# Substitutions in a minibinder against the IS66 accessory protein TnpB

The starting design, a 69-residue minibinder, laid two helices against the IS66 family insertion sequence element accessory protein TnpB from bacteria. Every structure and binding outcome here was computed, and none was measured.

Target sequence: MIGLSGIKRFYLYRSSVDMRKSFRGLCGIVNNELKRDPMNGDGYVFINKRRTLIKILVWDRTGYLIYYKRLERGTIEIPATGSNQLSISTLVMMLEGIKLTTIQHRKRYKSGVGIRA

Starting binder: QSLKEIEREFKEIVKEAEGYSPEIQSKVLAVLDILSEVRQASEDKDKKSYRRFVRSFMREYRKLKKELQ

Co-folded model of the target and the binder:
């Protein structure tokens, strides 16, 4: 079970991470590098140097969970610039190995209104 | 409907959702959860589960597609 639906915010650690790091090691990065609380229910995203492995750390009220995925095709693209917060669509493109440079980011000023097509 | 077609449709809806509100984008995660079940049923060669999960995927995909109009 993936269990990602329901997490509202995702934050990316942009430096590569050794996937052997334990829960304590990843929580340390969240505290010390991202300056955030690893127990706040947000998802924290870590990627290995080869960009083939992704971990998402989340606190679910009773403990830490790690969503861990290996891409068998392609590599994970990291957004070139921006805040550490990932949009959910960007995260899903990363998880699915979709190239971020092939996407035109169009602003939708009237979500669900007047843009019908 | 083949797994490759379902994955292609999913990739397109993910790209379309990028400009929308975080709430609409979060429905993409729900569809991804179903796609994972489709993939598992395909790998297991479980035709009954595959048809059921594909049906669920298409239902949620169509709902999301309407919200992106």
């Amino acid at each position: 079970m993936i269990g990602l639906s329901g997490i509202k915010r995702f934050y990316l650690y942009r430096s590569s991470v050794d996937m052997r790091k334990s829960f304590r090691g990843l929580c340390g990065i969240v505290n010390n590098e991202l300056k955030r609380d690893p127990m706040n229910g947000d998802g924290y995203v870590f990627i290995n140097k080869r960009r083939t492995l992704i971990k998402i750390l989340v606190w679910d009220r009773t403990g830490y969970l790690i969503y861990y995925k290996r891409l068998e095709r392609g590599t994970i693209e990291i957004p070139a610039t921006g805040s550490n917060q990932l949009s959910i669509s960007t995260l899903v493109m990363m998880l699915e190995g979709i190239k971020l440079t092939t996407i035109q980011h169009r602003k939708r000023y009237k979500s669900g209104v007047g843009i019908r097509a | 409907q083949s797994l490759k077609e379902i994955e292609r449709e999913f990739k397109e809806i993910v790209k379309e959702a990028e400009g929308y509100s975080p709430e609409i984008q979060s429905k993409v995660l729900a569809v991804l959860d179903i796609l994972s079940e489709v993939r598992q049923a395909s790998e297991d060669k479980d035709k009954k589960s595959y048809r059921r999960f594909v049906r669920s995927f298409m239902r949620e995909y169509r709902k999301l597609k309407k919200e992106l109009q």

The binder's first helix rested Phe10, Lys11, Val14 and Lys15 on a largely hydrophobic stretch of the target running from Val92 to Ile103. Its second helix reached from target Ile88 and Ser89 to the N-terminal loop and Glu96. This design served as the first lead.

## Alanine in place of Lys11, glutamate in place of Lys15

Binder Lys11 lay against target Ile98, and Lys15 against target Ile103. Predicted affinity was lower with the pair replaced, and no reliable pose emerged. Lysine's long aliphatic stem can cover an isoleucine, so lost coverage may have mattered at either position.

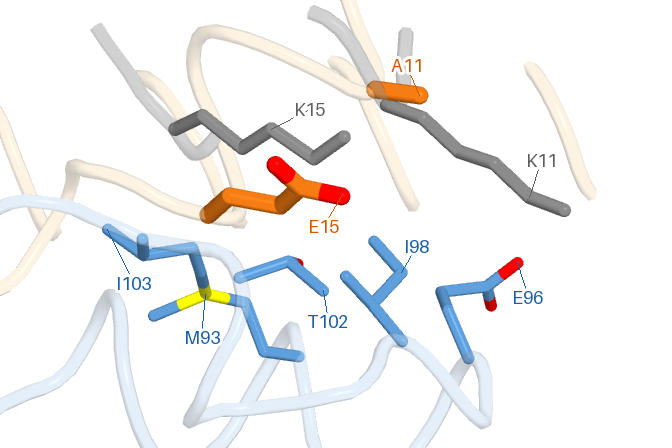
Ala11 and Glu15 overlaid on the starting pose near target Ile98 and Ile103, with old side chains gray, new ones orange and target residues blue. The close-ups each come from a single predicted structure, whose polar contacts are dashed; the text counts only contacts that most of the models share.

## Alanine in place of Asp33, serine in place of Arg39

Binder Asp33 hydrogen-bonded to target Ser5, while Arg39 formed a salt bridge with target Glu96, close to the like charge of target Lys69. The combination was predicted to be deleterious and left the placement uncertain. Two polar anchors had probably gone at once.

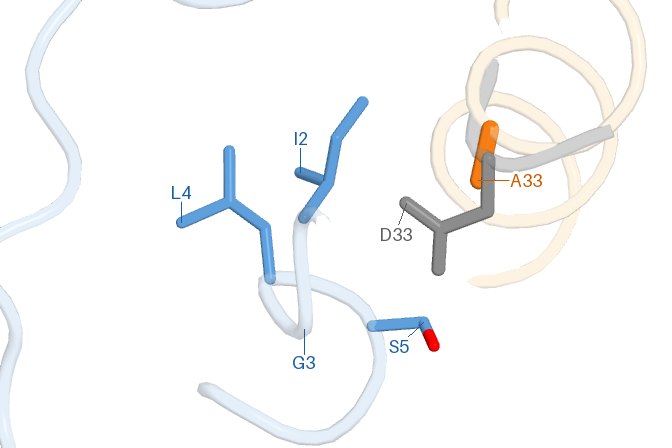
Ala33 overlaid on the starting pose near target Leu4 and Ser5.

## Asparagine in place of Gln25

Binder Gln25 packed against target Ile88 and Ser89, hydrogen-bonding to both backbones and the serine side chain. Shortening it lowered predicted affinity. No dependable pose remained, perhaps because the amide now fell one methylene short.

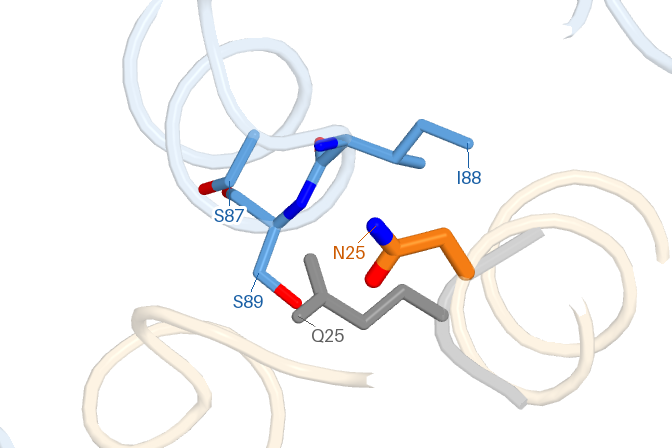
Asn25 overlaid on the starting pose near target Ser87, Ile88 and Ser89.

## Lysine in place of Gln25

Here the amide bonded to target Ile88 and Ser89 gave way to an amine. This was predicted to be deleterious, with the docking unresolved. Lysine has the reach but cannot accept hydrogen bonds, which this site may require.

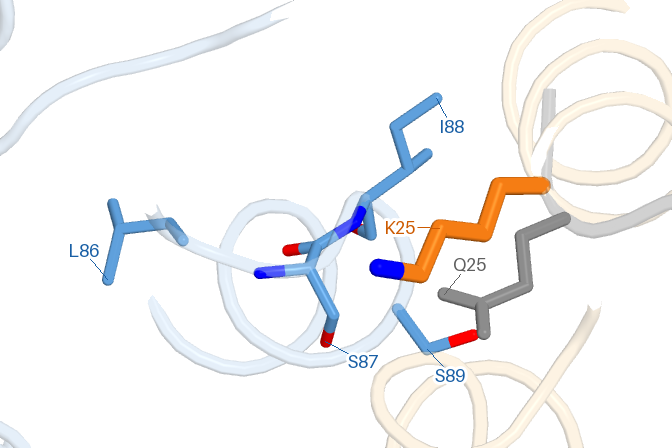
Lys25 overlaid on the starting pose near target Ile88 and Ser89.

## Isoleucine in place of Val14, tyrosine in place of Gln25

Binder Val14 sat against target Val92 and Met93, and Gln25 against target Ile88 and Ser89. The bulkier design had lower predicted affinity and no trustworthy pose. Crowding or loss of the amide could have been responsible.

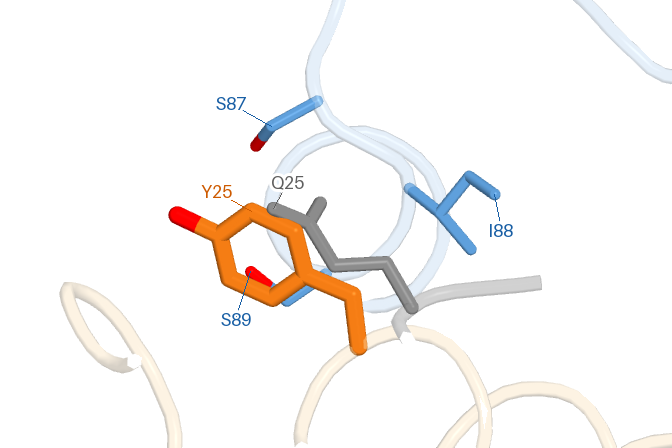
Tyr25 near target Ser87, Ile88 and Ser89.

## Glutamine in place of Ser26

Binder Ser26 only grazed target Ile88. With glutamine, predicted affinity was much higher, and this design became the current lead.

Gln26 hydrogen-bonded to the backbone of target Gly6 and Ile7, apparently spanning a gap too wide for serine. Loops often leave backbone groups free for such an amide. Binder Asp33 also gained a bond to the target Ser5 backbone, and Gln40 met target Met1. In exchange, binder Glu18 left target Ser87 and Ser89, and Gln25 lost its bond to the target Ile88 backbone.

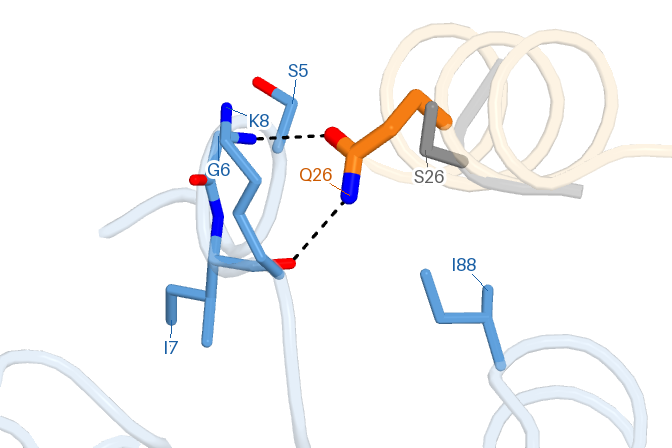
Gln26 near target Gly6, Ile7 and Ile88.

## Glutamate in place of Lys15, isoleucine in place of Ala30

In the current lead, binder Lys15 lay on target Ile98 and Ala30 brushed target Ser5. The pair was predicted to be strongly deleterious. Yet Glu15 packed against target Ile98 and Ile103, and Ile30 still brushed Ser5, so the contacts offered no explanation.

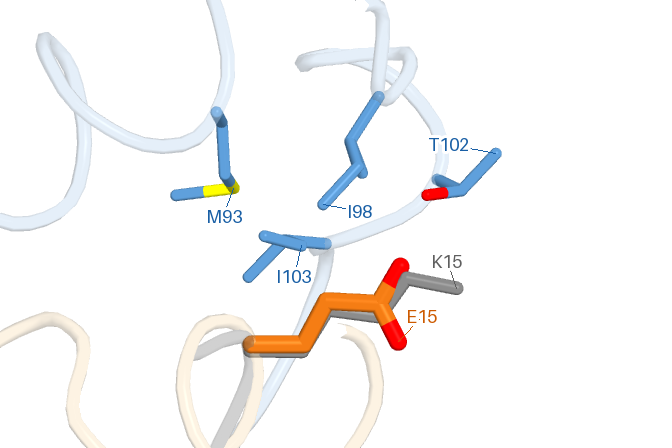
Glu15 near target Ile98 and Ile103, with the earlier binder overlaid on the new pose.

## Tryptophan in place of Leu29

Binder Leu29 nestled among target Leu4, Ser5, Phe10 and Ile88. Predicted affinity fell sharply, and no convincing pose was found. The indole was probably too large for a hollow that leucine already fitted.

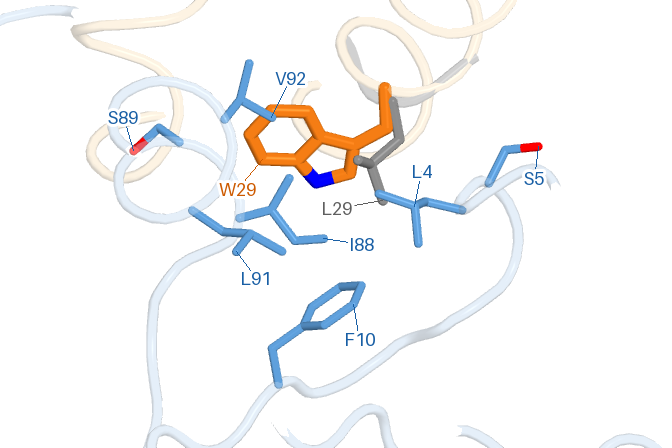
Trp29 overlaid on the lead's pose among target Leu4, Ser5, Phe10 and Ile88.

## Asparagine in place of Gln25, lysine in place of Arg39

Binder Gln25 still bonded to the target Ser89 backbone, and Arg39 paired with target Glu96. This design had much lower predicted affinity and no settled placement. Asn25 had already been unfavorable alone, so little could be concluded about Lys39.

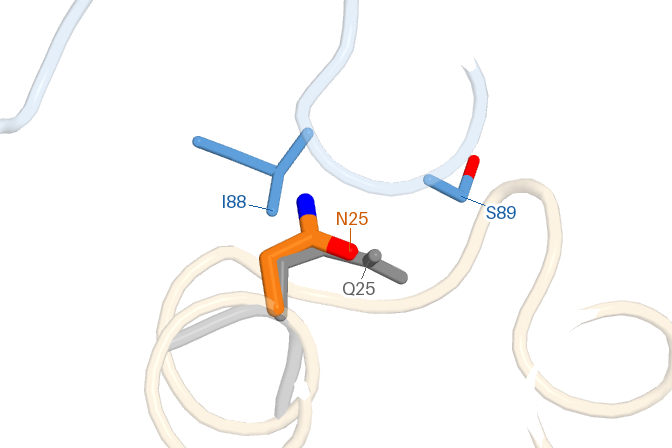
Asn25 near target Ile88 and Ser89.

## Tyrosine in place of Asp33

Binder Asp33 touched target Gly3 and hydrogen-bonded to the Leu4 and Ser5 backbone and the Ser5 side chain. Tyrosine was predicted to be strongly deleterious, leaving the pose undetermined. A compact carboxylate can accept several bonds from a loop, an arrangement the ring presumably could not reproduce.

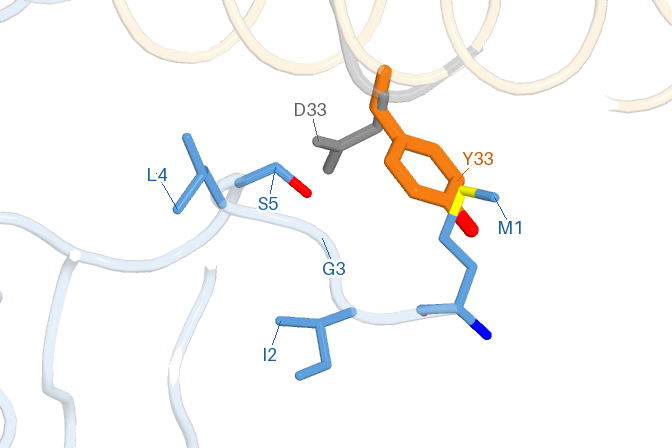
Tyr33 overlaid on the lead's pose near target Gly3, Leu4 and Ser5.

## Proline in place of Glu18

Binder Glu18, in the loop between the contacting helices, leaned on target Met93. Proline gave much lower predicted affinity and no credible pose. Its rigid ring may have distorted the turn, besides removing that contact.

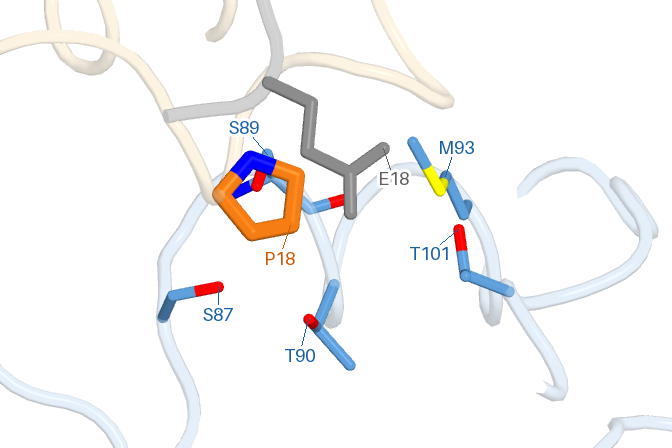
Pro18 overlaid on the lead's pose near target Ser89, Thr90 and Met93.

## Tryptophan in place of Gln25, tyrosine in place of Leu35

Binder Gln25 held target Ile88 and Ser89, whereas Leu35 scarcely reached target Glu96. Together the aromatics were predicted to be strongly deleterious. Trp25 packed against target Ile88 and Val92, and Tyr35 stayed marginal. The binder shifted, bringing Leu32 onto target Glu96 but costing Gln26 both backbone bonds and Val28 its contact with target Val92. The new packing seemingly could not repay those losses.

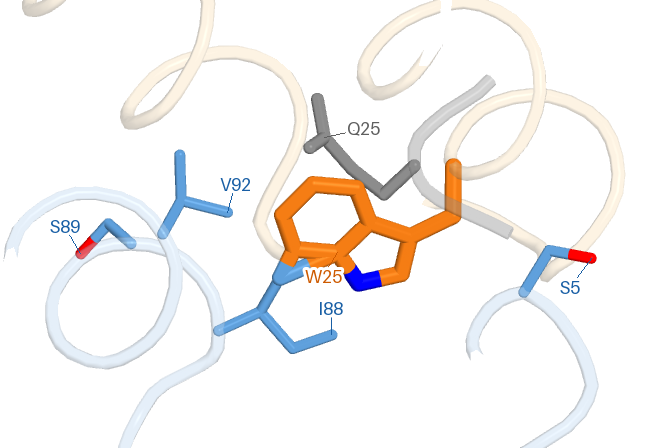
Trp25 near target Ile88, Ser89 and Val92.

## Serine in place of Leu35

Binder Leu35 made only that glancing contact with target Glu96. Predicted affinity was much lower with serine. Ser35 had no lasting contact, and the binder moved: despite some new contacts, its Phe10 left target Val92 and Glu96, and Gln25 stopped packing against target Ser89. Leucine may have been supporting the binder's own helices.

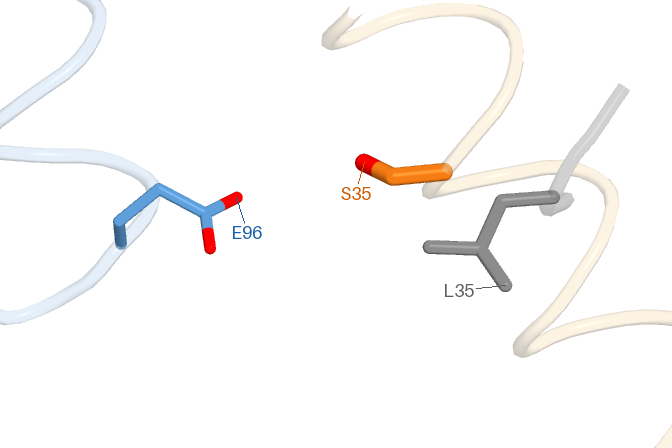
Ser35 near target Glu96.

## Leucine in place of Gln25, glutamate in place of Leu32

Binder Gln25 bonded to target Ser89, while Leu32 lightly touched target Leu4, Val92, Leu95 and Glu96. The result was far lower predicted affinity, without a reliable pose. Losing the amide and setting a carboxylate beside target Glu96 were both plausible causes.

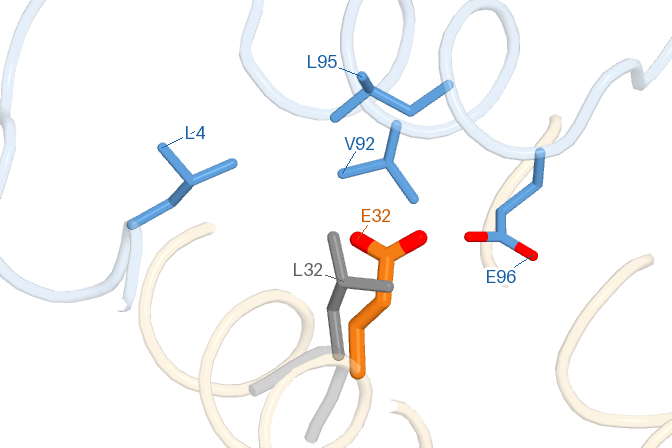
Glu32 overlaid on the lead's pose near target Leu4, Val92, Leu95 and Glu96.

## Alanine in place of Lys15

Binder Lys15 rested on target Ile98. Truncating it was predicted to be deleterious. Ala15 only skimmed target Met93 and Ile103, suggesting that the longer side chain had contributed. Binder Gln25 gained a bond to target Ser89, while Gln40 left target Met1.

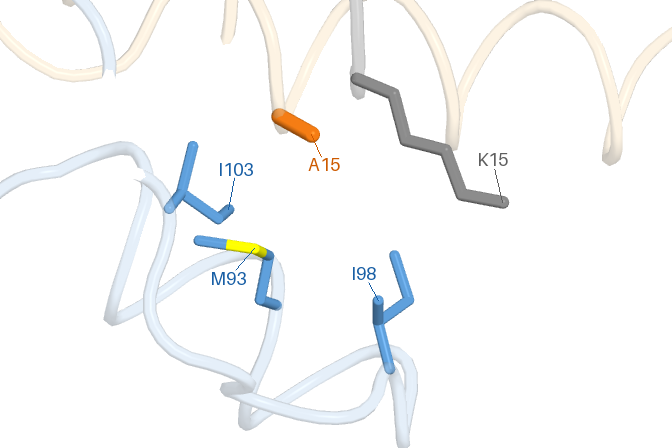
Ala15 near target Met93, Ile98 and Ile103.

## Asparagine in place of Gln26, glutamine in place of Leu29

Binder Gln26 bonded to target Gly6 and Ile7, and Leu29 filled the hollow by target Leu4, Phe10 and Ile88. Predicted affinity dropped steeply, and the placement became uncertain. Either shorter reach or a polar group in a greasy site could account for it.

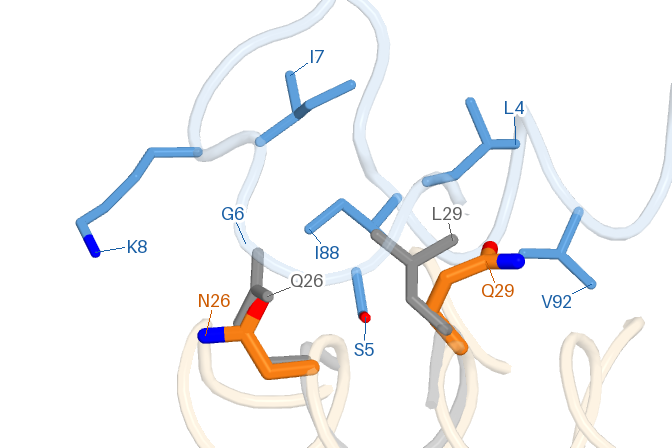
Asn26 and Gln29 overlaid on the lead's pose near target Leu4, Gly6, Ile7 and Ile88.

## Leucine in place of Val28, tyrosine in place of Leu32

Binder Val28 packed against target Val92, and Leu32 sat loosely over target Leu4, Val92, Leu95 and Glu96. The pair was predicted to be beneficial and was carried into the current lead.

Tyr32 packed against target Val92, Leu95 and Glu96 and hydrogen-bonded to target Lys69 and Glu96. The pose shifted, with binder Leu28 and Val14 meeting target Ser89, while Phe10 left target Glu96 and Gln25 lost its Ser89 packing. Tyrosine plausibly suited a hydrophobic floor with a charged rim, although neither substitution was tested alone.

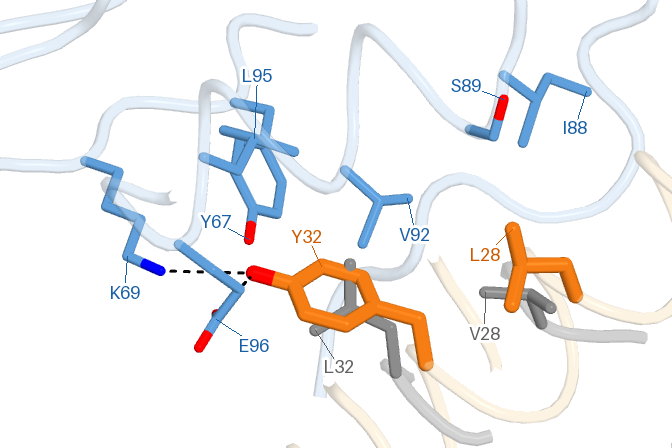
Leu28 and Tyr32 near target Lys69, Ser89, Val92, Leu95 and Glu96.

## Glutamate in place of Ala30, alanine in place of Glu43

Binder Ala30 grazed target Ser5, and Glu43 had no persistent target contact. Predicted affinity was higher, making this the current lead. Neither position gained a contact, so the cause was unclear. Elsewhere, binder Gln25 gained a bond to target Ser89, and Asp33 packed against target Leu4 and Ser5.

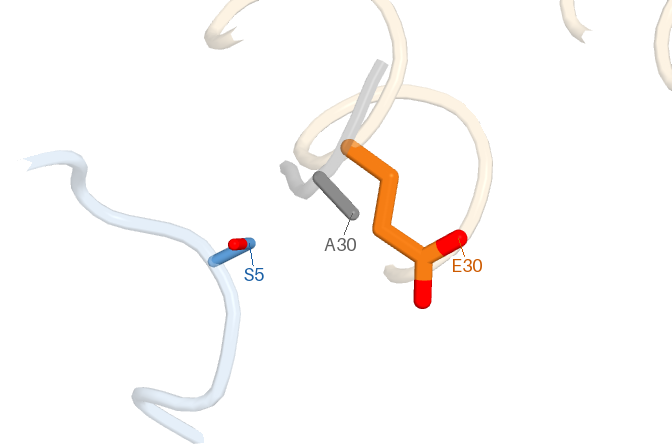
Glu30 near target Ser5.

## Lysine in place of Glu7, isoleucine in place of Lys15

Binder Glu7 stood clear of the target, and Lys15 now lay on target Ile103. These substitutions were predicted to be deleterious. Lys7 stayed clear, while Ile15 packed against target Met93 and Thr102. Binder Tyr32 traded its bond to target Glu96 for one to target Tyr67, and Asp33 lost its packing on target Ser5. Those disturbances may have outweighed the new contacts.

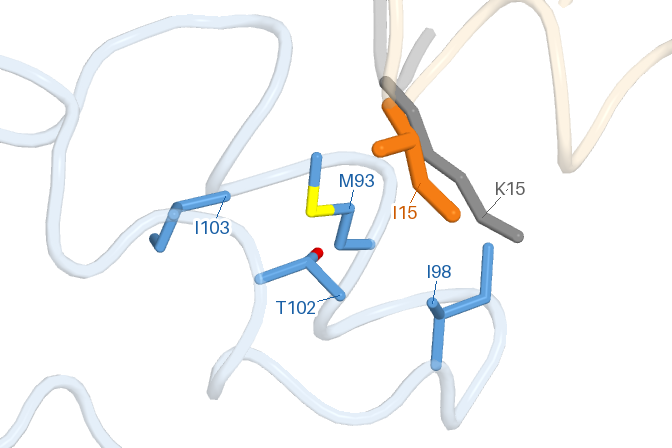
Ile15 near target Met93, Ile98, Thr102 and Ile103.

## The final design

The best design carried Gln26, Leu28, Glu30, Tyr32 and Ala43. Its predicted affinity was much higher than that of the start, and its interface was modelled with confidence.

Final binder: QSLKEIEREFKEIVKEAEGYSPEIQQKLLEVYDILSEVRQASADKDKKSYRRFVRSFMREYRKLKKELQ

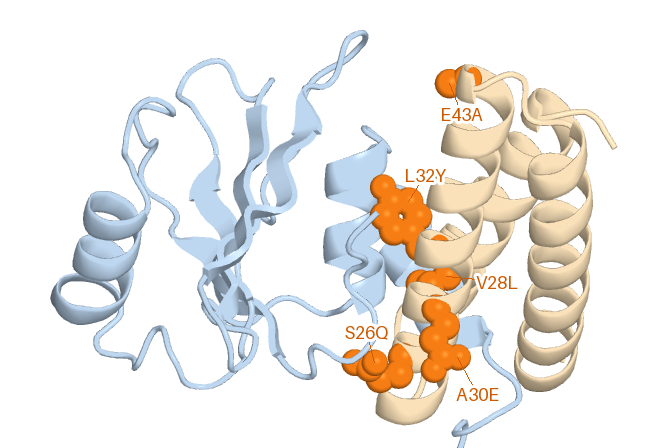
The final complex, with the target pale blue, the binder pale orange and side chains that differ from the start as orange spheres.

## What this target wants from a binder

The predictions favor a hydrophobic center flanked by hydrogen bonds to the target backbone. At the center, binder Leu29 fits among target Leu4, Phe10 and Ile88, while binder Phe10 and Val14 cover target Val92. Tyr32, introduced with Leu28, links that surface to target Lys69 and Glu96.

On the flanks, they favor glutamine at binder position 25 for target Ser89, glutamine at 26 for target Gly6 and Ile7, and aspartate at 33 for target Leu4 and Ser5. Lys15 near target Ile103 appears worth keeping, as do Lys11 and Arg39, although those two were changed only in pairs.

The predictions argue against replacing binder Gln25, putting bulky aromatics at 29 or 33, placing proline at 18, or trimming Leu35 to serine, however slight its contact with the target.